User: The surface to be bound here sets greasy side chains close to positive charges, with a helix alongside that offers polar groups and a few acids. How does an antibody cover the grease and still satisfy the charges? The target is the RCK N-terminal domain-containing protein from Dyadobacter, and the starting point is an antibody Fv.
Target sequence: MALLIGTVLRMMVKDTTSPKIKRLIIVGQSEDSLTLASVYINTELNMMVHYNLDLQCQQVELAAHSRSYLDHASFVDCSKLKIIDRDELYAIIQNRPEVIIGRIDQQDFEIIKRQITCSPTIKGKIKKRYGFYD
Starting heavy and light chains: VH: EVQLVESGGGVVQPGRSLRLSCAASGFTFSDYGMHWVRQAPGRGLEWVAVINGYGDIIHYVDSVKGRFTISRDNSKNTLYLQMNSLRAEDTAVYFCASTKLTDDGLEQYWGQGTLVTVSS VL: DIQMTQSPSSLSASVGDRVTITCRASQSVSFFLNWYQQKPGKAPNLLIFAASSLYSGVPSRFSGSGSGTEFTLTISSLQPEDFAAYYCLQELSTPATFGQGTRLEIK

Co-folded model of the target and the binder:
């Protein structure tokens, strides 16, 4: 269970009308252990929010240098948690283990965890459910 | 050009062993998950086993667990299937397949298959 | 194991016809369903992955739809090269399982 936290995946997800390929990081587990929280990694930043509103809490820029799971500089979107069924993810990995593309290091995890914790767009109950405390 | 070429098939008696090989070229082998899929004559397809790029995540269909071993040698760009304690129901064409999901889509390649016949 | 049932088991059609093949799962497989074409003596060829995503190089006359337990492969206008066997594959539940296949024959 805890082995999945910090895992970087590239897999098909459904967050619009059709499935898309996304890179994502598993960042938390629910108290009942049935679901996992993840954040998407995007290669392009769409600035819908002015620079002074989002800089501290919502996006984490990662350079590709020393991060084997990235091809170029990317942005971790900490404004939303994407929930995944735990058993479903295990089965996806068992059927197609190449979906695992790396792991985040502890420094990156702590930065991402802090950004999620201070995000104004994630409800406090959801933060508590997946272990993001103030 | 991408190629996957299976070899090592043949006719064997029940209880005997065979080792299948799948030689890969035209792509970075260690980036791809590798699969064995089999097809009994006149029958449908059956997934058999999978191994990830590093070789540390492996899974089998229940009917072959304990008898078959999937492995890979990334220095030789070769996938293997060691088949022990062969049974008549293992008679099939065995295909290897490689799979990688990229940002632009799925990459999937198949070999042409090698026939294994298990008969007494 | 999740049982995948295809219908019809076989189908006769003419060039130019619209063909629909269905695949039903015994449990939900979400969108983790692939479609394959196989000609005699050849390896399967991937057509559709993730229920509806067209594989690179596959003609646009092929399309996939569905989610959960019911999925459809559609060929909008049959060509001579489309006469083959077709298989669905679920890859959500372990082990991954194929449908029994649909044989598409020239009428």
């Amino acid at each position: 269970m805890a082995l999945l936290i910090g895992t970087v995946l590239r897999m098909m997800v459904k967050d619009t009308t059709s499935p898309k390929i996304k890179r994502l990081i598993i960042v938390g587990q629910s108290e009942d252990s049935l679901t996992l929280a993840s954040v998407y990694i995007n290669t392009e930043l769409n600035m819908m929010v002015h620079y002074n509103l989002d800089l501290q809490c919502q996006q984490v820029e990662l350079a590709a240098h020393s991060r084997s799971y990235l091809d170029h500089a990317s942005f971790v979107d900490c404004s939303k948690l994407k929930i995944i069924d735990r058993d479903e993810l295990y089965a996806i990995i068992q059927n197609r283990p190449e979906v695992i593309i790396g792991r985040i290091d502890q420094q990156d995890f702590e930065i991402i965890k802090r950004q999620i914790t201070c995000s104004p767009t994630i409800k406090g109950k959801i933060k508590k459910r997946y272990g993001f405390y103030d | 050009e991408v190629q996957l070429v299976e070899s090592g098939g043949g006719v064997v008696q029940p209880g005997r062993s065979l080792r299948l090989s799948c030689a890969a070229s035209g792509f970075t082998f260690s980036d791809y998950g590798m699969h064995w899929v089999r097809q009994a004559p006149g029958r449908g397809l059956e997934w058999v086993a999978v191994i990830n790029g590093y070789g540390d995540i492996i899974h089998y269909v229940d009917s072959v667990k304990g008898r078959f071993t999937i492995s890979r040698d990334n220095s030789k760009n070769t996938l293997y299937l060691q088949m022990n304690s062969l049974r008549a129901e293992d008679t099939a064409v065995y295909f290897c397949a490689s799979t990688k999901l990229t940002d632009d889509g799925l990459e999937q390649y198949w070999g042409q298959g090698t026939l294994v016949t298990v008969s007494s | 194991d999740i049982q995948m049932t295809q219908s019809p088991s076989s189908l006769s059609a003419s060039v130019g016809d619209r063909v629909t093949i269905t695949c039903r799962a015994s449990q939900s497989v979400s969108f983790f369903l692939n479609w394959y074409q196989q000609k005699p003596g050849k390896a399967p060829n991937l057509l559709i992955f993730a229920a509806s995503s067209l594989y690179s190089g596959v003609p646009s006359r092929f399309s996939g739809s569905g989610s959960g337990t019911e999925f459809t492969l559609t060929i909008s206008s049959l060509q001579p090269e489309d006469f083959a066997a077709y298989y669905c594959l679920q890859e959500l539940s372990t082990p991954a399982t194929f449908g029994q296949g649909t044989r598409l024959e020239i009428k």

Advisor: Each chain is numbered sequentially as shown, and "heavy" or "light" always marks an antibody residue. The structures are computed, and every statement here about binding is likewise a model's output, not a laboratory measurement.

On the target, strand residues Met11, Met12, Val13, Pro19 and Ile21 make the greasy patch, with Arg10, Lys14 and Arg23 among them. The helix brings Glu88, Ile92, Gln94, Asn95 and Pro97, and Arg96 lies in a loop. In the starting model, light Phe31 and Phe49 cover Met12, heavy Leu101 packs on Met11, Met12 and Ile21, heavy Asp103 forms salt bridges with Arg10 and Arg23, and light Glu91 pairs with Arg96. This is the first template.

User: What happens with light Ala50Leu + light Ser93Gly, in CDR-L2 and CDR-L3?

Advisor: Predicted affinity is about the same, so the template stays. Light Ala50 packs on target Met12 and Pro19; leucine keeps only Met12. Light Phe31 also loses Pro19, and light Phe49 and heavy Leu101 lose Met12. At position 93 the hydrogen bond to Asn95 survives, as expected of a bond made by the antibody backbone. The larger greasy side chain probably brings no net gain in cover.

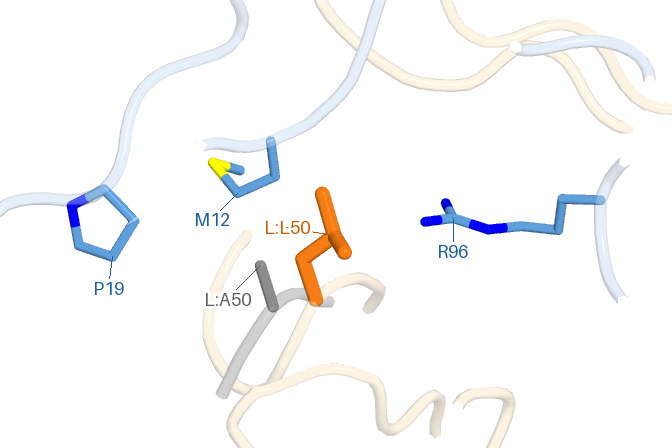
Light Ala50Leu near target Met12, Pro19 and Arg96, with the old side chain in gray, the new one in orange and the target's residues in blue. Throughout, dashed lines are the polar contacts of just the one model drawn; the text follows the consensus of the predictions, so the two can differ.

User: Consider light Ala96Pro, near the end of CDR-L3.

Advisor: This variant is a better predicted binder and becomes the template. Alanine makes only marginal contact with target Asn95, whereas proline packs against it. The larger nonpolar surface is a likely reason, and this substitution is tested alone, so the predicted gain belongs to it.

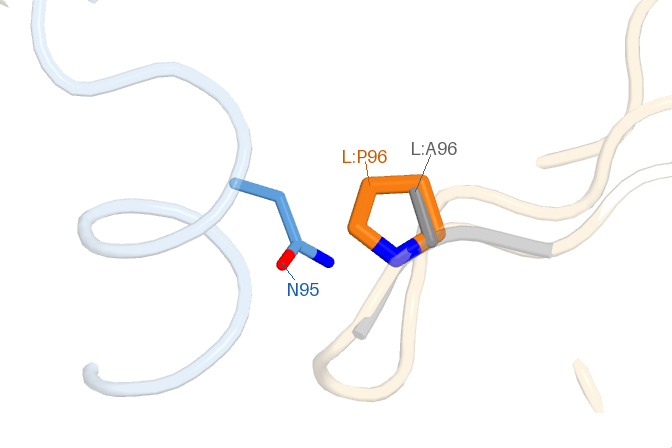
Light Ala96Pro beside target Asn95.

User: Now four together: heavy Gly55Pro + heavy Lys100Asn + heavy Asp103Glu + light Leu92Tyr.

Advisor: Computed binding goes down sharply, and the template is kept. There, heavy Asp103 bridges target Arg10 and Arg23, though it also sits near the like-charged Asp71. Heavy Lys100 lies close to Arg10, another like charge, light Leu92 packs on Glu88 and Ile92, and heavy Gly55 has no steady contact. The model cannot place the variant reliably, so its new contacts are unknown. Glutamate keeps the negative charge but is longer, which may disturb the bridges; the trial cannot separate that from the other three changes.

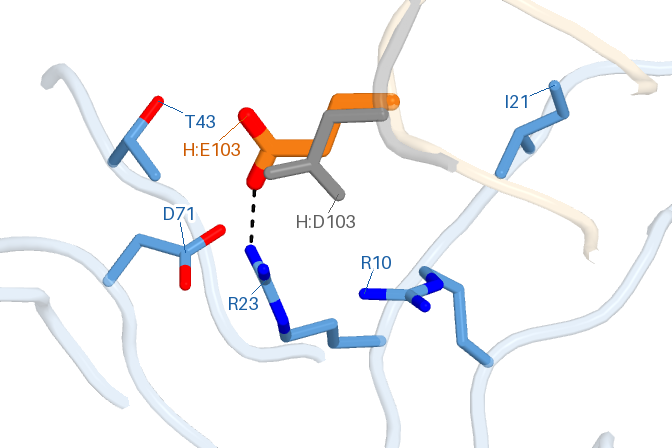
Heavy Asp103Glu near target Arg10, Ile21, Arg23, Thr43 and Asp71.

User: What about heavy Gly33Asn + light Thr94Arg, in CDR-H1 and CDR-L3?

Advisor: The pair is a far poorer predicted binder, so the template does not change. Light Thr94 hydrogen-bonds to target Gln94 and Asn95, while heavy Gly33 just grazes Glu98. No trustworthy pose exists for the variant. Both replacements are bulkier, and crowding is a plausible cause, but the blame cannot be divided between them.

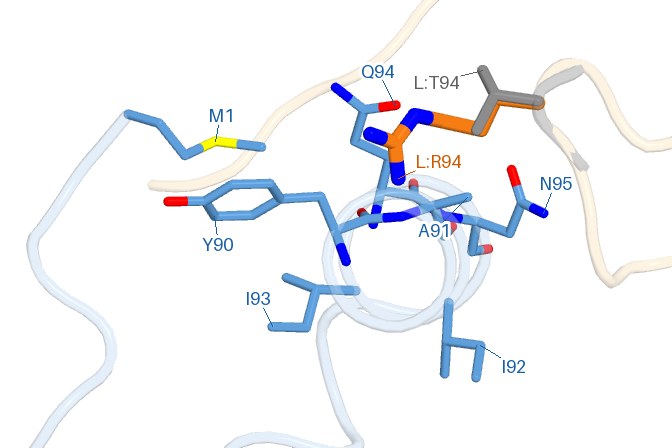
Light Thr94Arg, laid onto the earlier design's pose, near target Ala91, Ile92, Gln94 and Asn95.

User: Take light Phe31Tyr, a single substitution in CDR-L1.

Advisor: It is predicted to impair binding, and phenylalanine stays in the template. Tyrosine still packs on target Met12, Val13, Lys14 and Pro19, and its side chain even gains hydrogen bonds to the backbone of Met12, Val13 and Lys14. The contacts therefore do not explain the loss. One possibility is the cost of putting a polar group into a largely greasy contact.

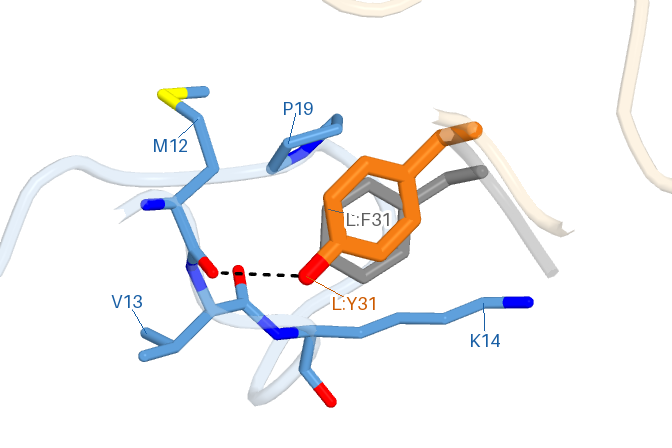
Light Phe31Tyr over target Met12, Val13, Lys14 and Pro19.

User: And light Phe49Met, a framework position?

Advisor: Predicted affinity decreases, so phenylalanine is retained. Both side chains pack on target Met12, but with methionine in place heavy Leu101 no longer reaches Met12. Losing the flat aromatic surface may weaken the cover over this residue.

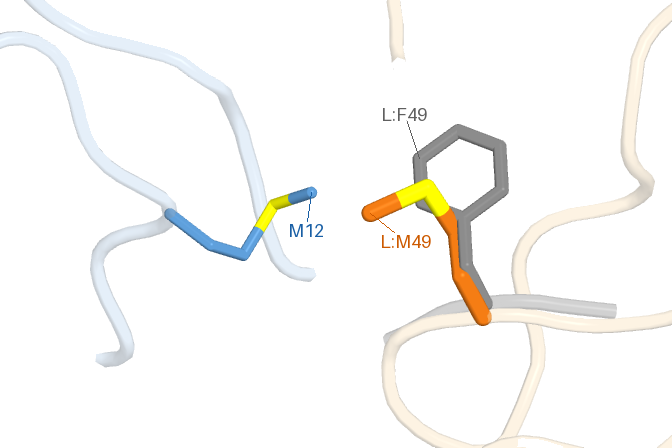
Light Phe49Met at target Met12.

User: Another set of four: heavy His35Arg + heavy Thr102Tyr + light Glu91Asn + light Pro96Ser.

Advisor: The set is predicted to impair binding severely, and the template stands. In it, light Glu91 makes a salt bridge with target Arg96 and a backbone hydrogen bond to Asn95, where light Pro96 also packs. Heavy His35 and Thr102 have only marginal contacts. The variant's pose is too uncertain to read. Asparagine carries no charge to pair with Arg96, a likely part of the loss, though the trial does not isolate it.

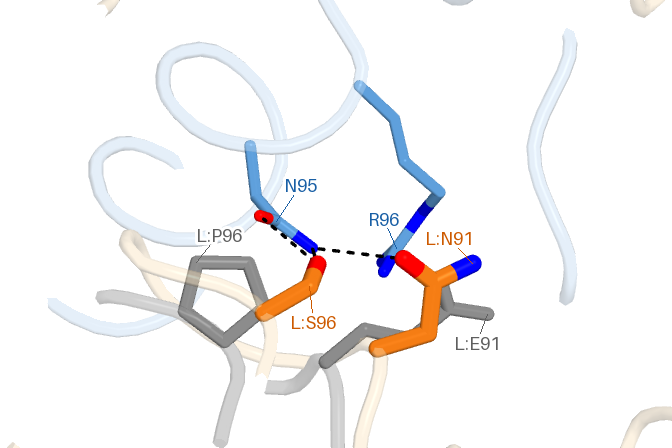
Light Glu91Asn and light Pro96Ser near target Asn95 and Arg96.

User: Try heavy Asp56Asn + light Phe32His + light Ser53Leu + light Ser93Leu.

Advisor: Computed binding goes up, and all four substitutions enter the template. The contacts shift very little: light His32 packs on target Ile92 as phenylalanine did, light Leu93 keeps the backbone hydrogen bond to Asn95, and light Leu53 adds slight contact with Pro19 to that with Met12. Heavy residue 56 touches nothing steadily before or after. These small differences do not account for the result, and no single change can claim it.

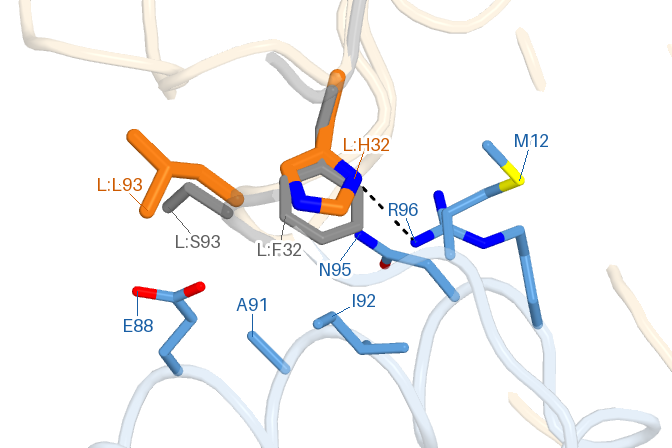
Light Phe32His and light Ser93Leu near target Met12, Glu88, Ala91, Ile92, Asn95 and Arg96.

User: What does heavy Asn52Asp do in CDR-H2?

Advisor: Practically nothing: predicted affinity is level with the template, which is left as it was. Either side chain packs on target Pro97. Proline's side chain has no charge to answer, which may be why the added negative charge matters little.

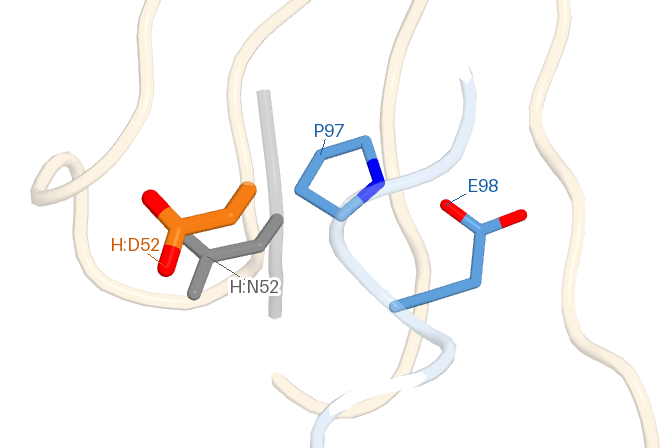
Heavy Asn52Asp near target Pro97 and Glu98.

User: How about heavy His59Arg + light Pro96Val?

Advisor: This pair is a much poorer predicted binder, and neither change is kept. In the template, heavy His59 packs on target Gln94 and light Pro96 on Asn95. The model finds no dependable arrangement for the variant. Arginine is longer and charged, so it may not fit where histidine does, but valine changed at the same time and the two effects cannot be told apart.

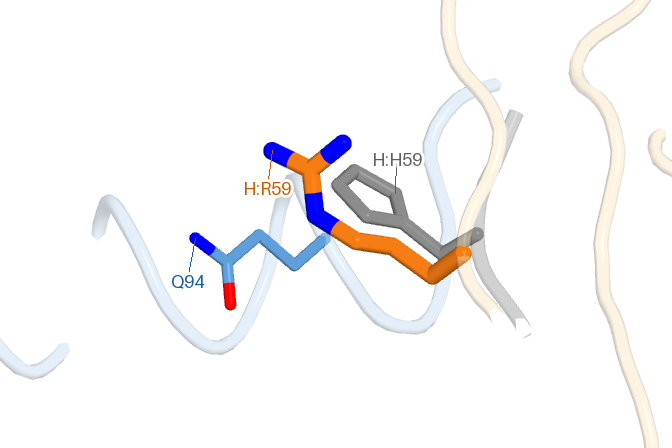
Heavy His59Arg at target Gln94.

User: Consider heavy Val50Phe + heavy Gln108Glu, in CDR-H2 and CDR-H3.

Advisor: Predicted affinity increases, and both changes join the template. Heavy Phe50 packs on target Pro97, as valine did, with a larger aromatic surface that may help. Around it, heavy His59 gains a side-chain hydrogen bond to the backbone of Gln94, heavy Thr99 one to Arg96, and heavy Leu101 packs on Arg96 while letting go of Met12. Heavy Lys100 is no longer close to Arg10, and light Leu92 leaves Glu88. Heavy residue 108 has no steady contact in either version, but the pair was tested only together.

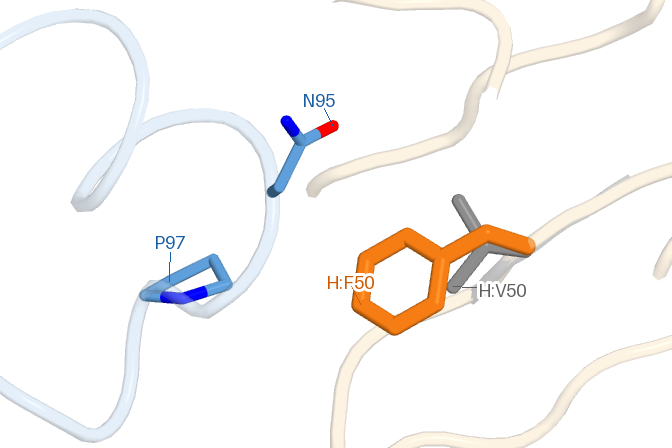
Heavy Val50Phe near target Asn95 and Pro97, with the old binder laid onto the new pose.

User: Back to CDR-L1, with light Phe31Lys alone.

Advisor: Predicted affinity is far lower, so phenylalanine remains. It packs on target Met12, Val13, Lys14 and Pro19, and the lysine variant has no reliable pose. A positive charge is a poor match for a greasy patch that also holds Lys14. Tyrosine here, which adds polarity without charge, had the milder predicted loss.

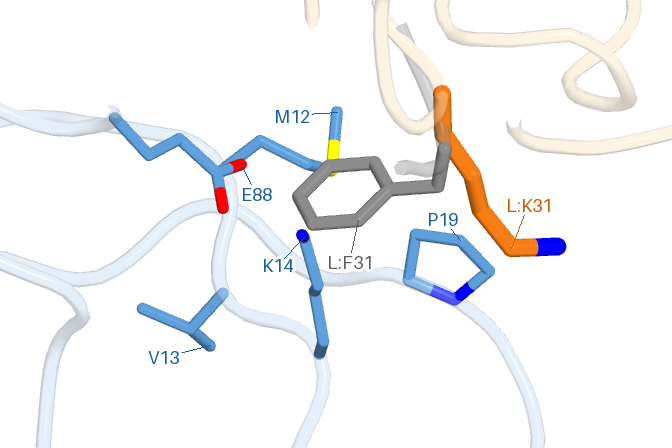
Light Phe31Lys near target Met12, Val13, Lys14, Pro19 and Glu88.

User: Now heavy Ile57Arg + heavy Thr102Glu + light Ser30Asp + light Ser52Asp.

Advisor: The combination is a far worse predicted binder, and the template is unchanged. Heavy Ile57 packs there on target Pro97, light Ser30 hydrogen-bonds to Glu88, and heavy Thr102 and light Ser52 make only faint contacts. The variant cannot be placed with confidence. Aspartate at light 30 would bring a negative charge towards Glu88, and arginine would replace a greasy side chain at Pro97; either could hurt, and the trial does not say which does.

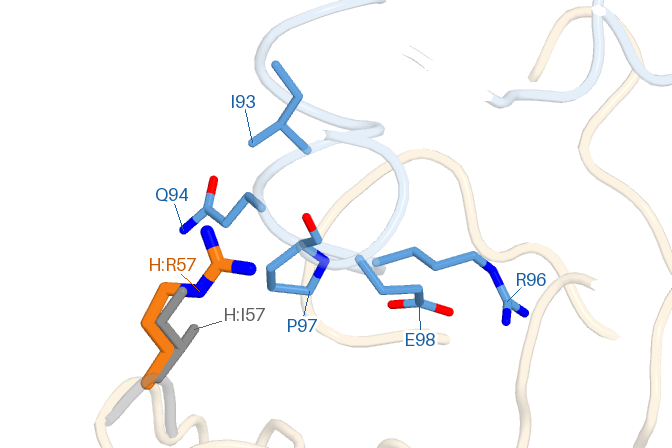
Heavy Ile57Arg, laid onto the earlier design's pose, near target Ile93, Gln94, Arg96, Pro97 and Glu98.

User: What of heavy Leu101Arg + heavy Leu106Ala, both in CDR-H3?

Advisor: Computed binding drops heavily, and both leucines stay. Heavy Leu101 packs on target Met11, Ile21 and Arg96, while heavy Leu106 lightly touches Arg96. No firm pose emerges for the variant. Arginine at 101 would put a positive charge among greasy residues and near Arg96, a probable cause, although the loss of bulk at 106 could contribute.

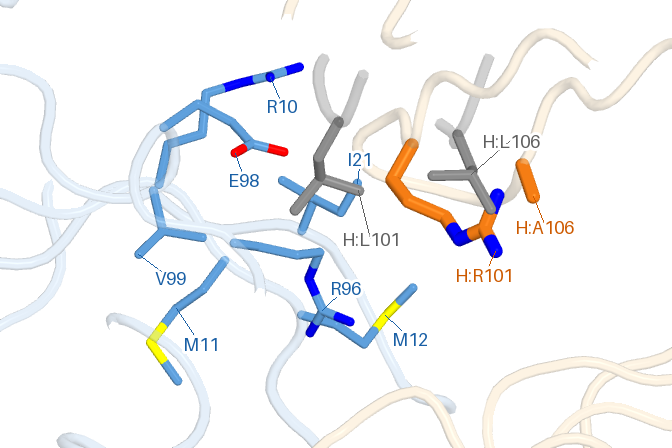
Heavy Leu101Arg and heavy Leu106Ala near target Arg10, Met11, Met12, Ile21 and Arg96.

User: And heavy Thr102Met + light Thr94Leu?

Advisor: The predictions put it on a par with the template, which is not replaced. Light Thr94 hydrogen-bonds to target Asn95; leucine gives that up and packs on Gln94 and Asn95 instead. Heavy Met102 makes the same marginal contact with Arg10 and Ile21 as threonine. Heavy His59 loses its packing on Gln94, and light Ala50 its packing on Met12. Gains and losses may simply balance.

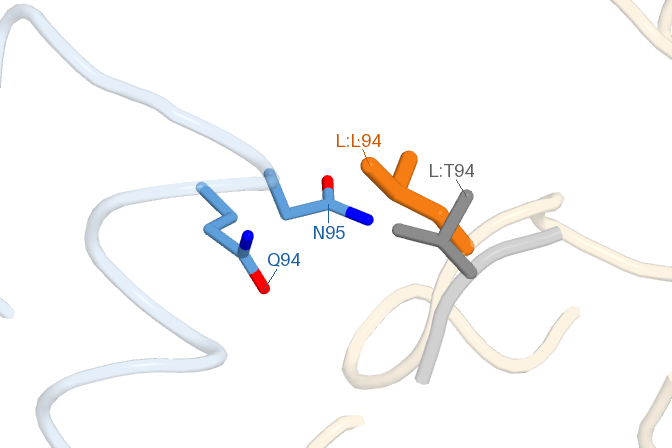
Light Thr94Leu at target Gln94 and Asn95.

User: Which design stands at the end, and what does this target want from a binder?

Advisor: The best is the template set by heavy Val50Phe + heavy Gln108Glu, which also carries light Ala96Pro and the four changes heavy Asp56Asn, light Phe32His, light Ser53Leu and light Ser93Leu. It is a far better predicted binder than the start.
Best heavy and light chains: VH: EVQLVESGGGVVQPGRSLRLSCAASGFTFSDYGMHWVRQAPGRGLEWVAFINGYGNIIHYVDSVKGRFTISRDNSKNTLYLQMNSLRAEDTAVYFCASTKLTDDGLEEYWGQGTLVTVSS VL: DIQMTQSPSSLSASVGDRVTITCRASQSVSFHLNWYQQKPGKAPNLLIFAASLLYSGVPSRFSGSGSGTEFTLTISSLQPEDFAAYYCLQELLTPPTFGQGTRLEIK

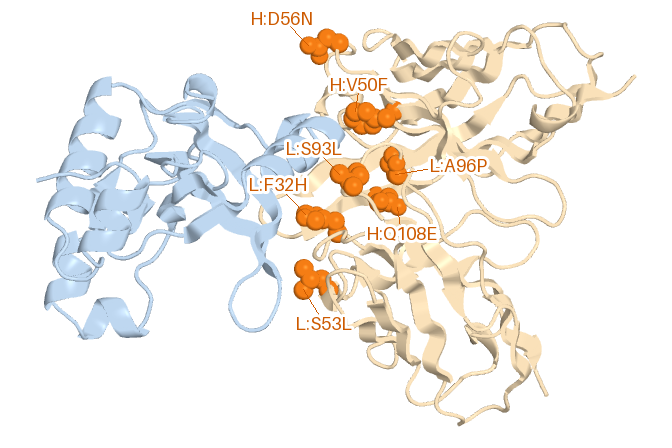
The whole final complex, with the target in pale blue, the binder in pale orange and the side chains that differ from the start as orange spheres.

User: Which lessons carry over to a new design?

Advisor: For the greasy strand patch, the predictions favor plain aromatic side chains at light 31 and 49: tyrosine and lysine both lose at 31, as does methionine at 49, each tested alone. Heavy 101 appears to need a greasy residue such as leucine, and arginine there is best avoided, though it was tried only alongside another change.

For the charges, the models keep an acid at light 91 for target Arg96 and aspartate at heavy 103 for Arg10 and Arg23. The support is indirect, because replacements at both positions came in groups.

Along the helix and the loop beside it, proline at light 96 is the clearest predicted gain, packing on Asn95; serine and valine there appear only in losing combinations. Facing Pro97, nonpolar side chains suit heavy 50 and 57, with phenylalanine at 50 part of a winning pair, while heavy 52 tolerates either asparagine or aspartate. Light 94 seems to accept a small polar or a greasy residue, but arginine there is a risk. The general caution is against placing new charge on greasy contacts or beside a like charge, and against assuming that an extra hydrogen bond will raise predicted affinity.